# Tuning a nanobody against an AsnC/Lrp domain

The target is an AsnC/Lrp ligand binding domain-containing transcription regulator from Actinomycetes.

Target sequence: MITAIVMIHAEAARIPETAQALADLEGVAEVYSCAGDVDLIAVVRVRDHEQIAEVVTQRINKTAGVLRTDTHIAFKSYARADVEAGFSIGE

Starting nanobody, numbered sequentially along the chain: QVQLQESGGGLVQAGGSLRLSCAASGSIRSRDYMGWYRQAPGKQREFVAISTGGKTYAAGSVKGRFTISRDNAKNTVYLQMNSLEPEDTAVYYCNVFTNTAYYWGQGTQVTVSA

The predicted pose of the binder on its target:
């Protein structure tokens, strides 16, 4: 699993609608509405690096209300040991 | 679109050094991602180092032995590889991620002999 953190500037009048639309996209795991200079943060989780480009360019960037994006590719995640040892316990 | 041209790979003895280069053609902004990944035989491709917006990040596995640098005027990214170990043997891929697309080079072989 590969993770990217996408910082999003969005049309102010449409932020709730944009956030929900982003959350519904395939490859987008989570969306946060944020204080500060970015409006939304989307967490992208995919199997291959090439899929990051598909999610960002073909889904996130094409969502109504998205003005600009800035993608941070995550190369390692850190968590408490019991979370990192987590397994797929089924489907 | 962007085309990537890698150079600098080869055979080197353990403890030696190599410098990889990757020149990109096309329109690349300083905030776009340029970096290096590697793939050893039978293993998944792994992140090595990346440069974006004047910042650099390197994988813990290369522990300050590898240094990424970038010349935005030449659209070129470099990987200085010092204190090479046999475990660094892999195909090294240049990568560019713009906000619109992901580009990969053809790869350059690095072989580190004991």
């Amino acid at each position: 699993m590969i993770t990217a953190i996408v910082m999003i500037h969005a049309e102010a009048a449409r932020i709730p609608e944009t956030a929900q639309a982003l959350a519904d996209l395939e490859g987008v795991a989570e969306v946060y509405s944020c204080a500060g200079d970015v409006d939304l943060i989307a967490v992208v989780r995919v199997r291959d690096h090439e899929q990051i480009a598909e999610v960002v360019t073909q889904r996130i960037n094409k969502t109504a209300g998205v003005l600009r994006t800035d993608t941070h590719i995550a190369f390692k995640s850190y968590a408490r040991a019991d979370v990192e040892a987590g397994f797929s316990i089924g489907e | 679109q962007v085309q990537l041209q890698e150079s600098g790979g080869g055979l080197v003895q353990a403890g030696g050094s190599l410098r990889l280069s990757c020149a990109a053609s096309g329109s690349i902004r300083s905030r776009d991602y340029m970096g290096w990944y590697r793939q050893a035989p039978g293993k998944q491709r792994e992140f090595v180092a990346i440069s974006t917006g004047g910042k650099t990040y390197a994988a813990g596995s290369v522990k300050g032995r590898f240094t990424i640098s970038r010349d935005n005027a030449k659209n070129t990214v470099y990987l200085q590889m010092n204190s090479l170990e046999p475990e660094d043997t892999a195909v090294y891929y240049c990568n560019v991620f713009t906000n619109t697309a992901y580009y990969w080079g053809q790869g350059t072989q690095v072989t580190v002999s004991a």

All structures and binding effects described here come from computation, and none has been measured in a laboratory.

## CDR3 on the target's helix and strand

The first step is Y102L in the binder's CDR3 loop, where Tyr102 rests against target Ala53. It is predicted to improve binding greatly and becomes the baseline, the design on which further substitutions are made. Leu102 keeps the Ala53 contact, and binder Tyr37 now reaches target Glu50. The smaller side chain may let the nanobody settle better against this helix.

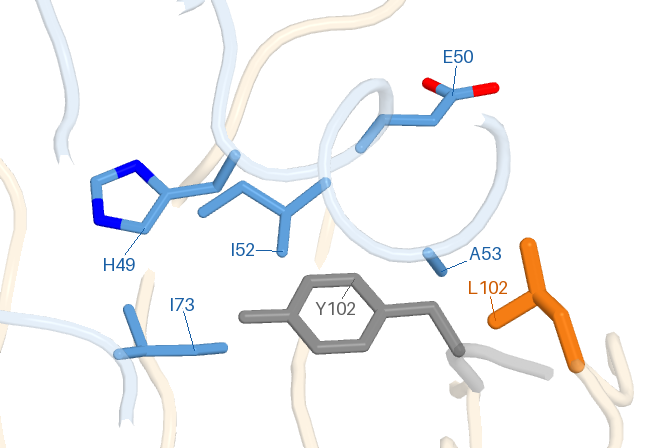
Y102L near target Glu50 and Ala53, with the old side chain in gray, the new one in orange and target residues in blue. In every panel, a dashed line is a polar contact in that particular model; the text follows the consensus of the predictions, so the two can differ.

F97Y adds a hydroxyl to a binder ring nestled among target Ala53, Val56, Thr57 and Thr71. The result is far inferior by the score, and no reliable bound arrangement emerges. The site probably lacks the room or the hydrogen-bond partner that a hydroxyl needs.

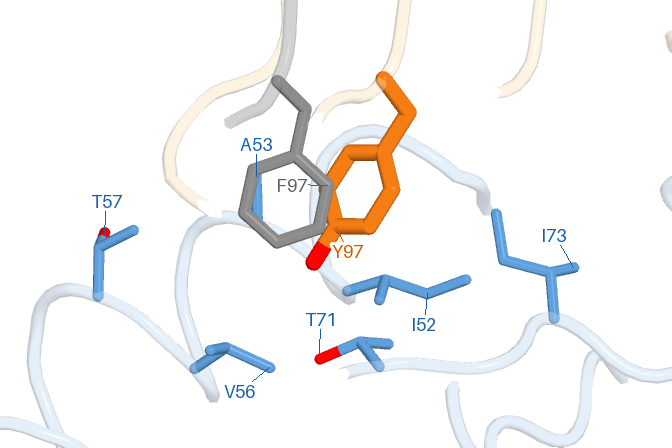
F97Y among target Ala53, Val56, Thr57 and Thr71.

Next comes N99D. Binder Asn99 lies against target Asp70 and Thr71, hydrogen-bonds to Thr71, and bonds through its own backbone to target Asn61. The substitution is predicted to be beneficial and joins the baseline. Asp99 keeps those interactions, adds contact with target Val56 and Thr69, and hydrogen-bonds to Thr69. A carboxylate is a good acceptor for threonine hydroxyls, which may outweigh repulsion from nearby Asp70.

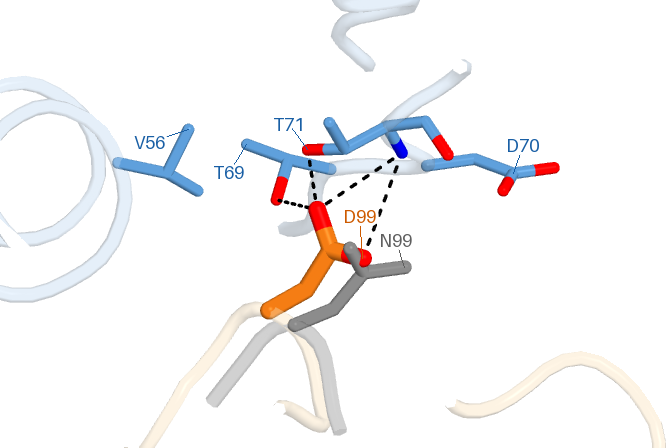
N99D beside target Val56, Thr69, Asp70 and Thr71.

## CDR2 and the middle of CDR3

K55R changes a binder CDR2 lysine that has no consistent contact with the target. It is predicted to be neutral, so Lys55 stays. The arginine only grazes target Phe75, probably too lightly to matter.

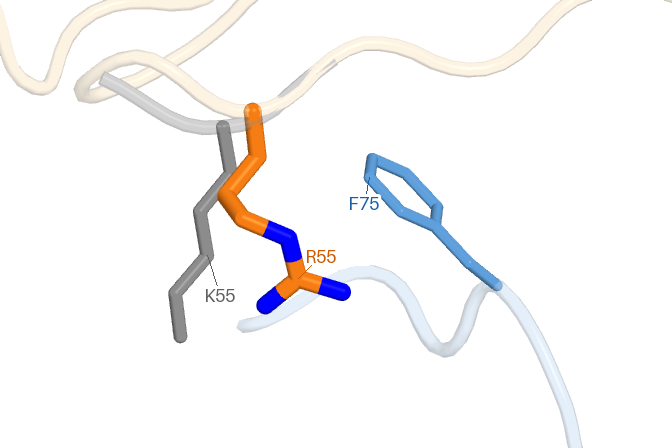
K55R near target Phe75.

D99S shortens the binder aspartate that hydrogen-bonds to target Thr69 and Thr71. This step is predicted to impair binding severely, and the complex cannot be modelled with confidence. Serine can form hydrogen bonds too, but may be too short to serve both threonines.

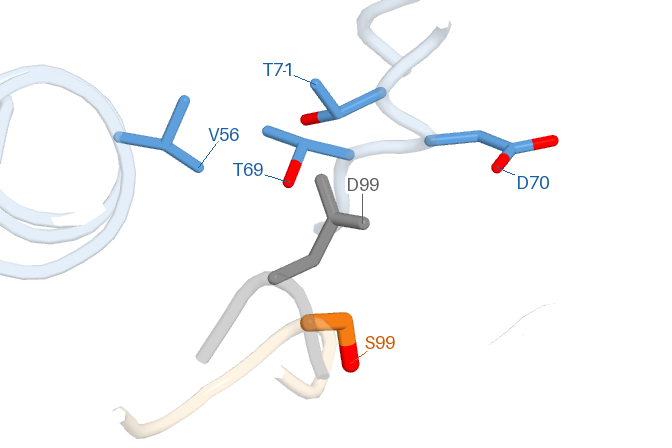
D99S beside target Val56, Thr69, Asp70 and Thr71.

Y57H/D99N replaces binder Tyr57, which leans on target Phe75, and returns Asp99 to asparagine beside the target strand. The pair is predicted to be strongly deleterious. His57 still meets Phe75, and binder Tyr37 picks up target His49. Asn99 hydrogen-bonds to target Asn61, Thr69 and Thr71 but loses the aspartate's close packing. That fits the earlier preference for aspartate, though the histidine may also contribute.

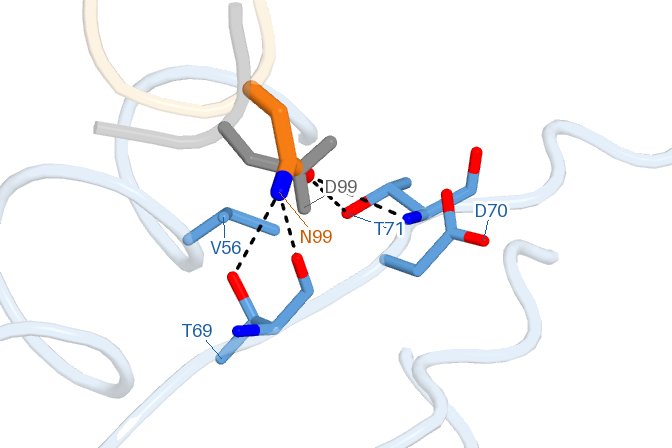
D99N beside target Val56, Thr69, Asp70 and Thr71.

With D99S/L102Y, the binder changes both its link to the target threonines and its contact with target Ala53. The variant is far inferior by the score and has no dependable placement. Both residues were already disfavored in single comparisons, so both probably carry a cost here.

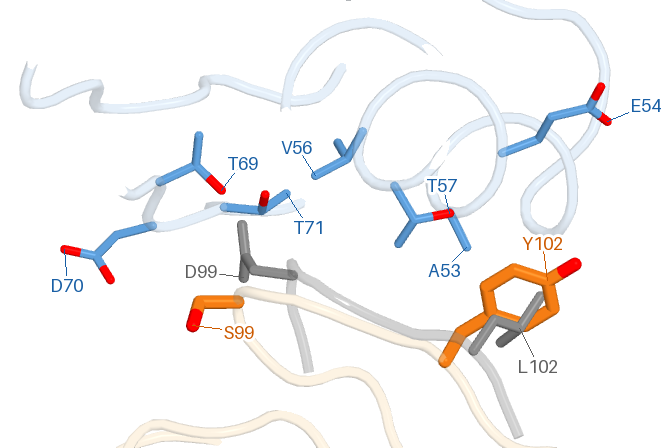
D99S/L102Y near target Ala53, Val56, Thr69 and Thr71.

Y57T/T100N alters binder Tyr57, against target Phe75, and binder Thr100, which brushes target Thr57 and Asn61. Together they are predicted to impair binding sharply. The bound geometry is uncertain, so contacts cannot explain the loss, although a short threonine might fail to reach Phe75.

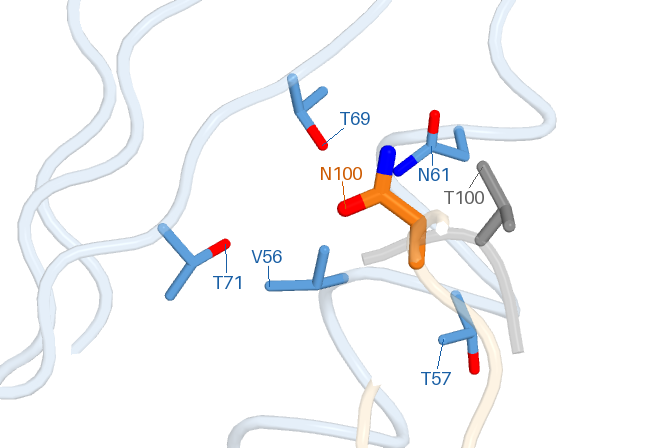
T100N overlaid on the baseline's pose, near target Thr57 and Asn61.

## CDR1 and CDR3 along the strand

Y33G/L102I removes a binder CDR1 tyrosine that lies against target Thr71 and Ile73 and hydrogen-bonds to their backbone. It also reshapes the leucine on target Ala53. The combination is predicted to be highly deleterious, with no convincing complex. Losing the tyrosine is a plausible cause, but this step cannot separate the two substitutions.

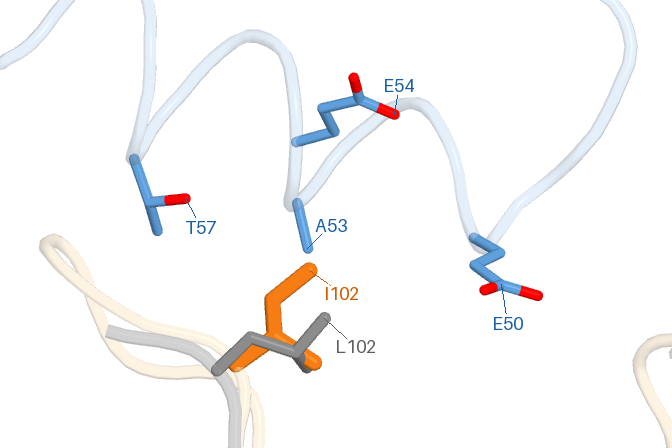
L102I overlaid on the baseline's pose, near target Glu50, Ala53, Glu54 and Thr57.

D99Y puts an aromatic ring where the binder's carboxylate meets target Thr69 and Thr71. By the score it is far inferior, and the nanobody's position becomes uncertain. Tyrosine is probably too bulky to reproduce that compact set of hydrogen bonds.

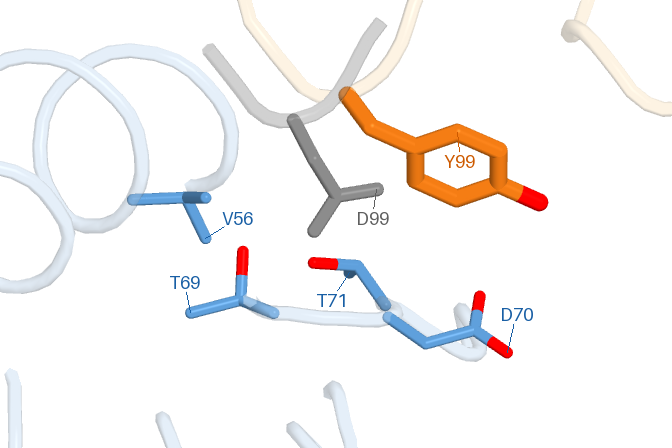
D99Y beside target Val56, Thr69, Asp70 and Thr71.

Y33G now comes alone, removing the binder side chain that engages target Thr71 and Ile73. It is predicted to impair binding greatly, and no clear binding mode is found. This substitution is thus enough for a large loss, probably because glycine offers neither ring nor hydroxyl and also loosens the backbone. The effect of L102I remains unknown.

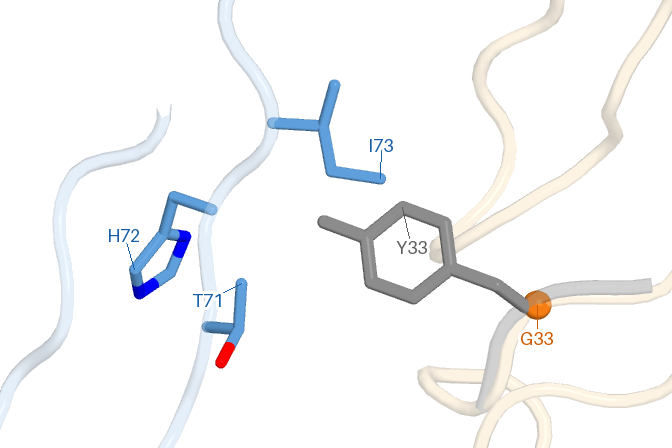
Y33G overlaid on the baseline's pose, beside target Thr71, His72 and Ile73.

## CDR2 around target Phe75

T52S/Y57M changes binder Thr52, which has no stable target contact, and binder Tyr57, which sits against target Phe75. The pair is predicted to improve binding, and both substitutions enter the baseline. Ser52 still makes no lasting contact, while Met57 touches target His49 as well as Phe75. Flexible methionine may fit better against the two rings, though an indirect effect of Ser52 cannot be excluded.

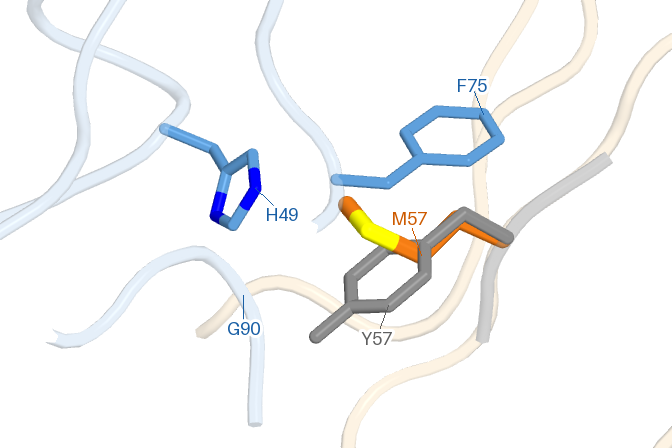
Y57M near target His49, Phe75 and Gly90.

M57I/D99G exchanges that methionine on target His49 and Phe75, along with the aspartate bonded to the target threonines. This design is far inferior to the new baseline by the score. Ile57 reaches only Phe75, and Gly99 holds target Thr71 through backbone alone. Binder Thr100 takes over bonds to target Asn61 and Thr69, but binder Phe97 loses target Thr57 and binder Trp104 loses target Glu50. The replacement bonds apparently do not make up for the lost packing.

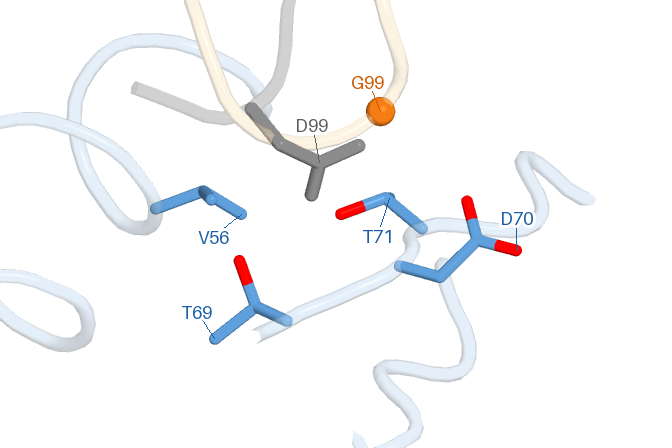
D99G beside target Val56, Thr69, Asp70 and Thr71.

## The surface around target Thr71

D99Y is tried on the updated baseline, again replacing the binder's partner for target Thr69 and Thr71. It is predicted to be strongly deleterious. This time the contacts can be read: Tyr99 keeps its backbone bond to target Asn61 and lies against Asp70 and Thr71, but bonds to neither threonine. Packing alone seems a poor substitute for those bonds.

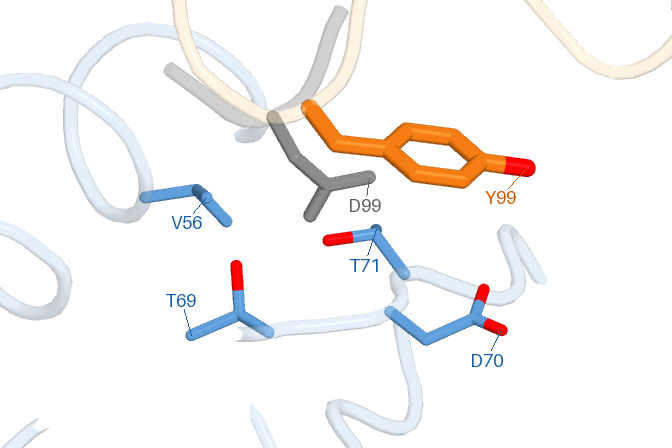
D99Y near target Val56, Thr69, Asp70 and Thr71.

Y33F/L102P removes the binder hydroxyl that bonds to the backbone of target Thr71 and Ile73, and swaps the leucine on target Ala53 for proline. The step is predicted to impair binding substantially. Phe33 rests along target Thr71, His72 and Ile73 without hydrogen bonds, while Pro102 touches target Ala53 and Thr57. Binder Phe97 loses target Thr57, and binder Asp99 loses target Val56 and its bond to Thr69. The missing hydroxyl, a proline-distorted CDR3 or both could be responsible.

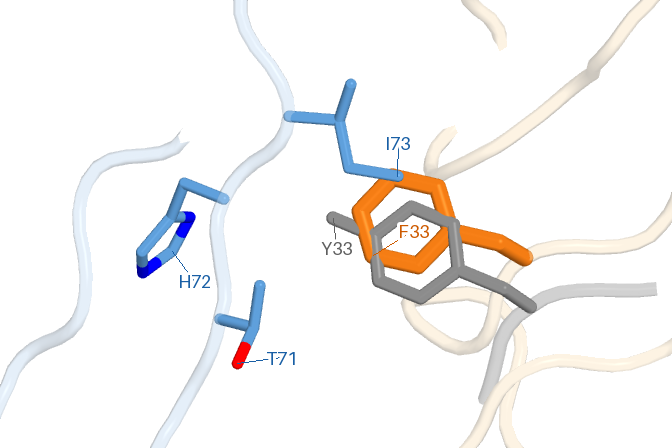
Y33F beside target Thr71, His72 and Ile73.

R31L/D99Y changes binder Arg31, which skims target Asp70, together with the aspartate bonded to target Thr69 and Thr71. The outcome is far inferior by the score, with no trustworthy model of the complex. D99Y alone was already costly, so this says little about Leu31.

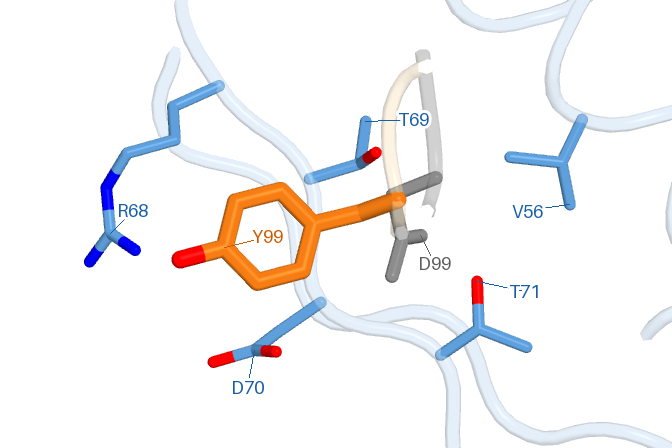
D99Y near target Arg68, Thr69, Asp70 and Thr71.

Y33H/F97R replaces two binder rings: Tyr33 on target Thr71 and Ile73, and Phe97 between the target helix and Thr71. It is predicted to be severely deleterious, and the interface cannot be placed reliably. Arginine would bring charge into a largely nonpolar site, and histidine may not reach the strand backbone, but neither effect is isolated.

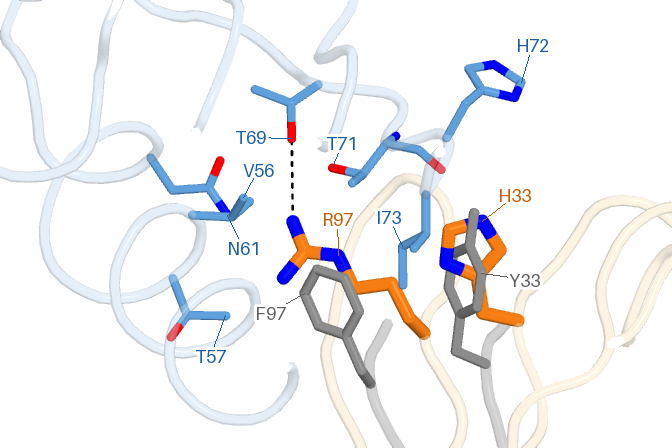
Y33H/F97R near target Val56, Thr57, Thr71 and Ile73.

F97G/D99T takes away the binder ring that meets target Ala53, Val56, Thr57 and Thr71, and substitutes threonine for the aspartate on the target strand. This is predicted to impair binding greatly, leaving no well-defined complex. An emptied hydrophobic site and weakened hydrogen bonding could both contribute.

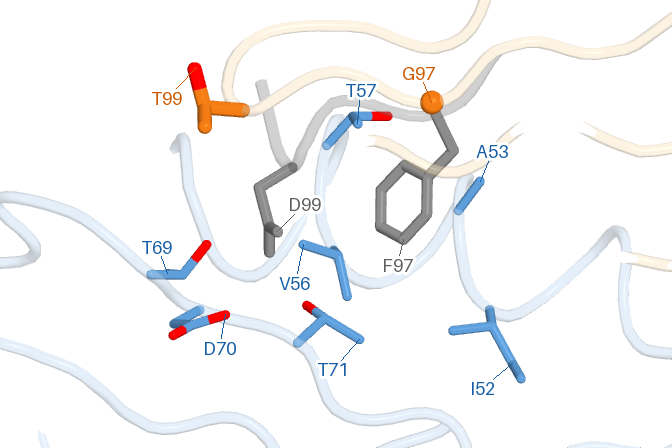
F97G/D99T overlaid on the baseline's pose, near target Ala53, Val56, Thr69 and Thr71.

## The whole interface

The best design carries T52S/Y57M/N99D/Y102L. It is far superior to the starting nanobody by the score, and its interface is modelled with confidence.

Final sequence: QVQLQESGGGLVQAGGSLRLSCAASGSIRSRDYMGWYRQAPGKQREFVAISSGGKTMAAGSVKGRFTISRDNAKNTVYLQMNSLEPEDTAVYYCNVFTDTALYWGQGTQVTVSA

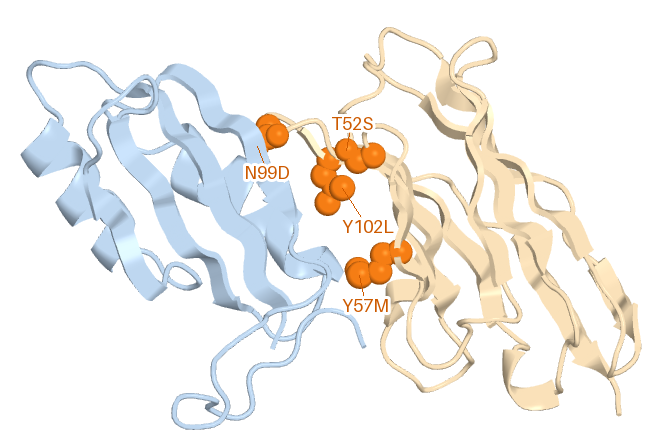
The final complex, with the target in pale blue, the binder in pale orange and side chains that differ from the start as orange spheres.

The predictions favor a binder that hydrogen-bonds to the target strand from Thr69 to Ile73. At binder position 33 that means tyrosine, with a ring for packing and a hydroxyl for the target backbone. At position 99 it means a compact acceptor, with aspartate preferred to asparagine despite target Asp70 nearby.

Around those bonds, the predictions favor nonpolar binder side chains: Phe97 between helix and strand, and Leu102 on target Ala53. Met57, tested together with Ser52, spans target His49 and Phe75. The binder's framework completes the modelled interface, though it was never varied. Its Tyr37 and Trp104 touch target Glu50, its Arg45 forms a salt bridge with that glutamate, and its Phe47 meets target His49.

The clearest things to avoid in the binder are glycine at 33, tyrosine at 97 or 102, and serine or tyrosine at 99. Charge at 97, proline at 102, and histidine or beta-branched residues at 57 also look unfavorable, but that evidence comes only from paired substitutions.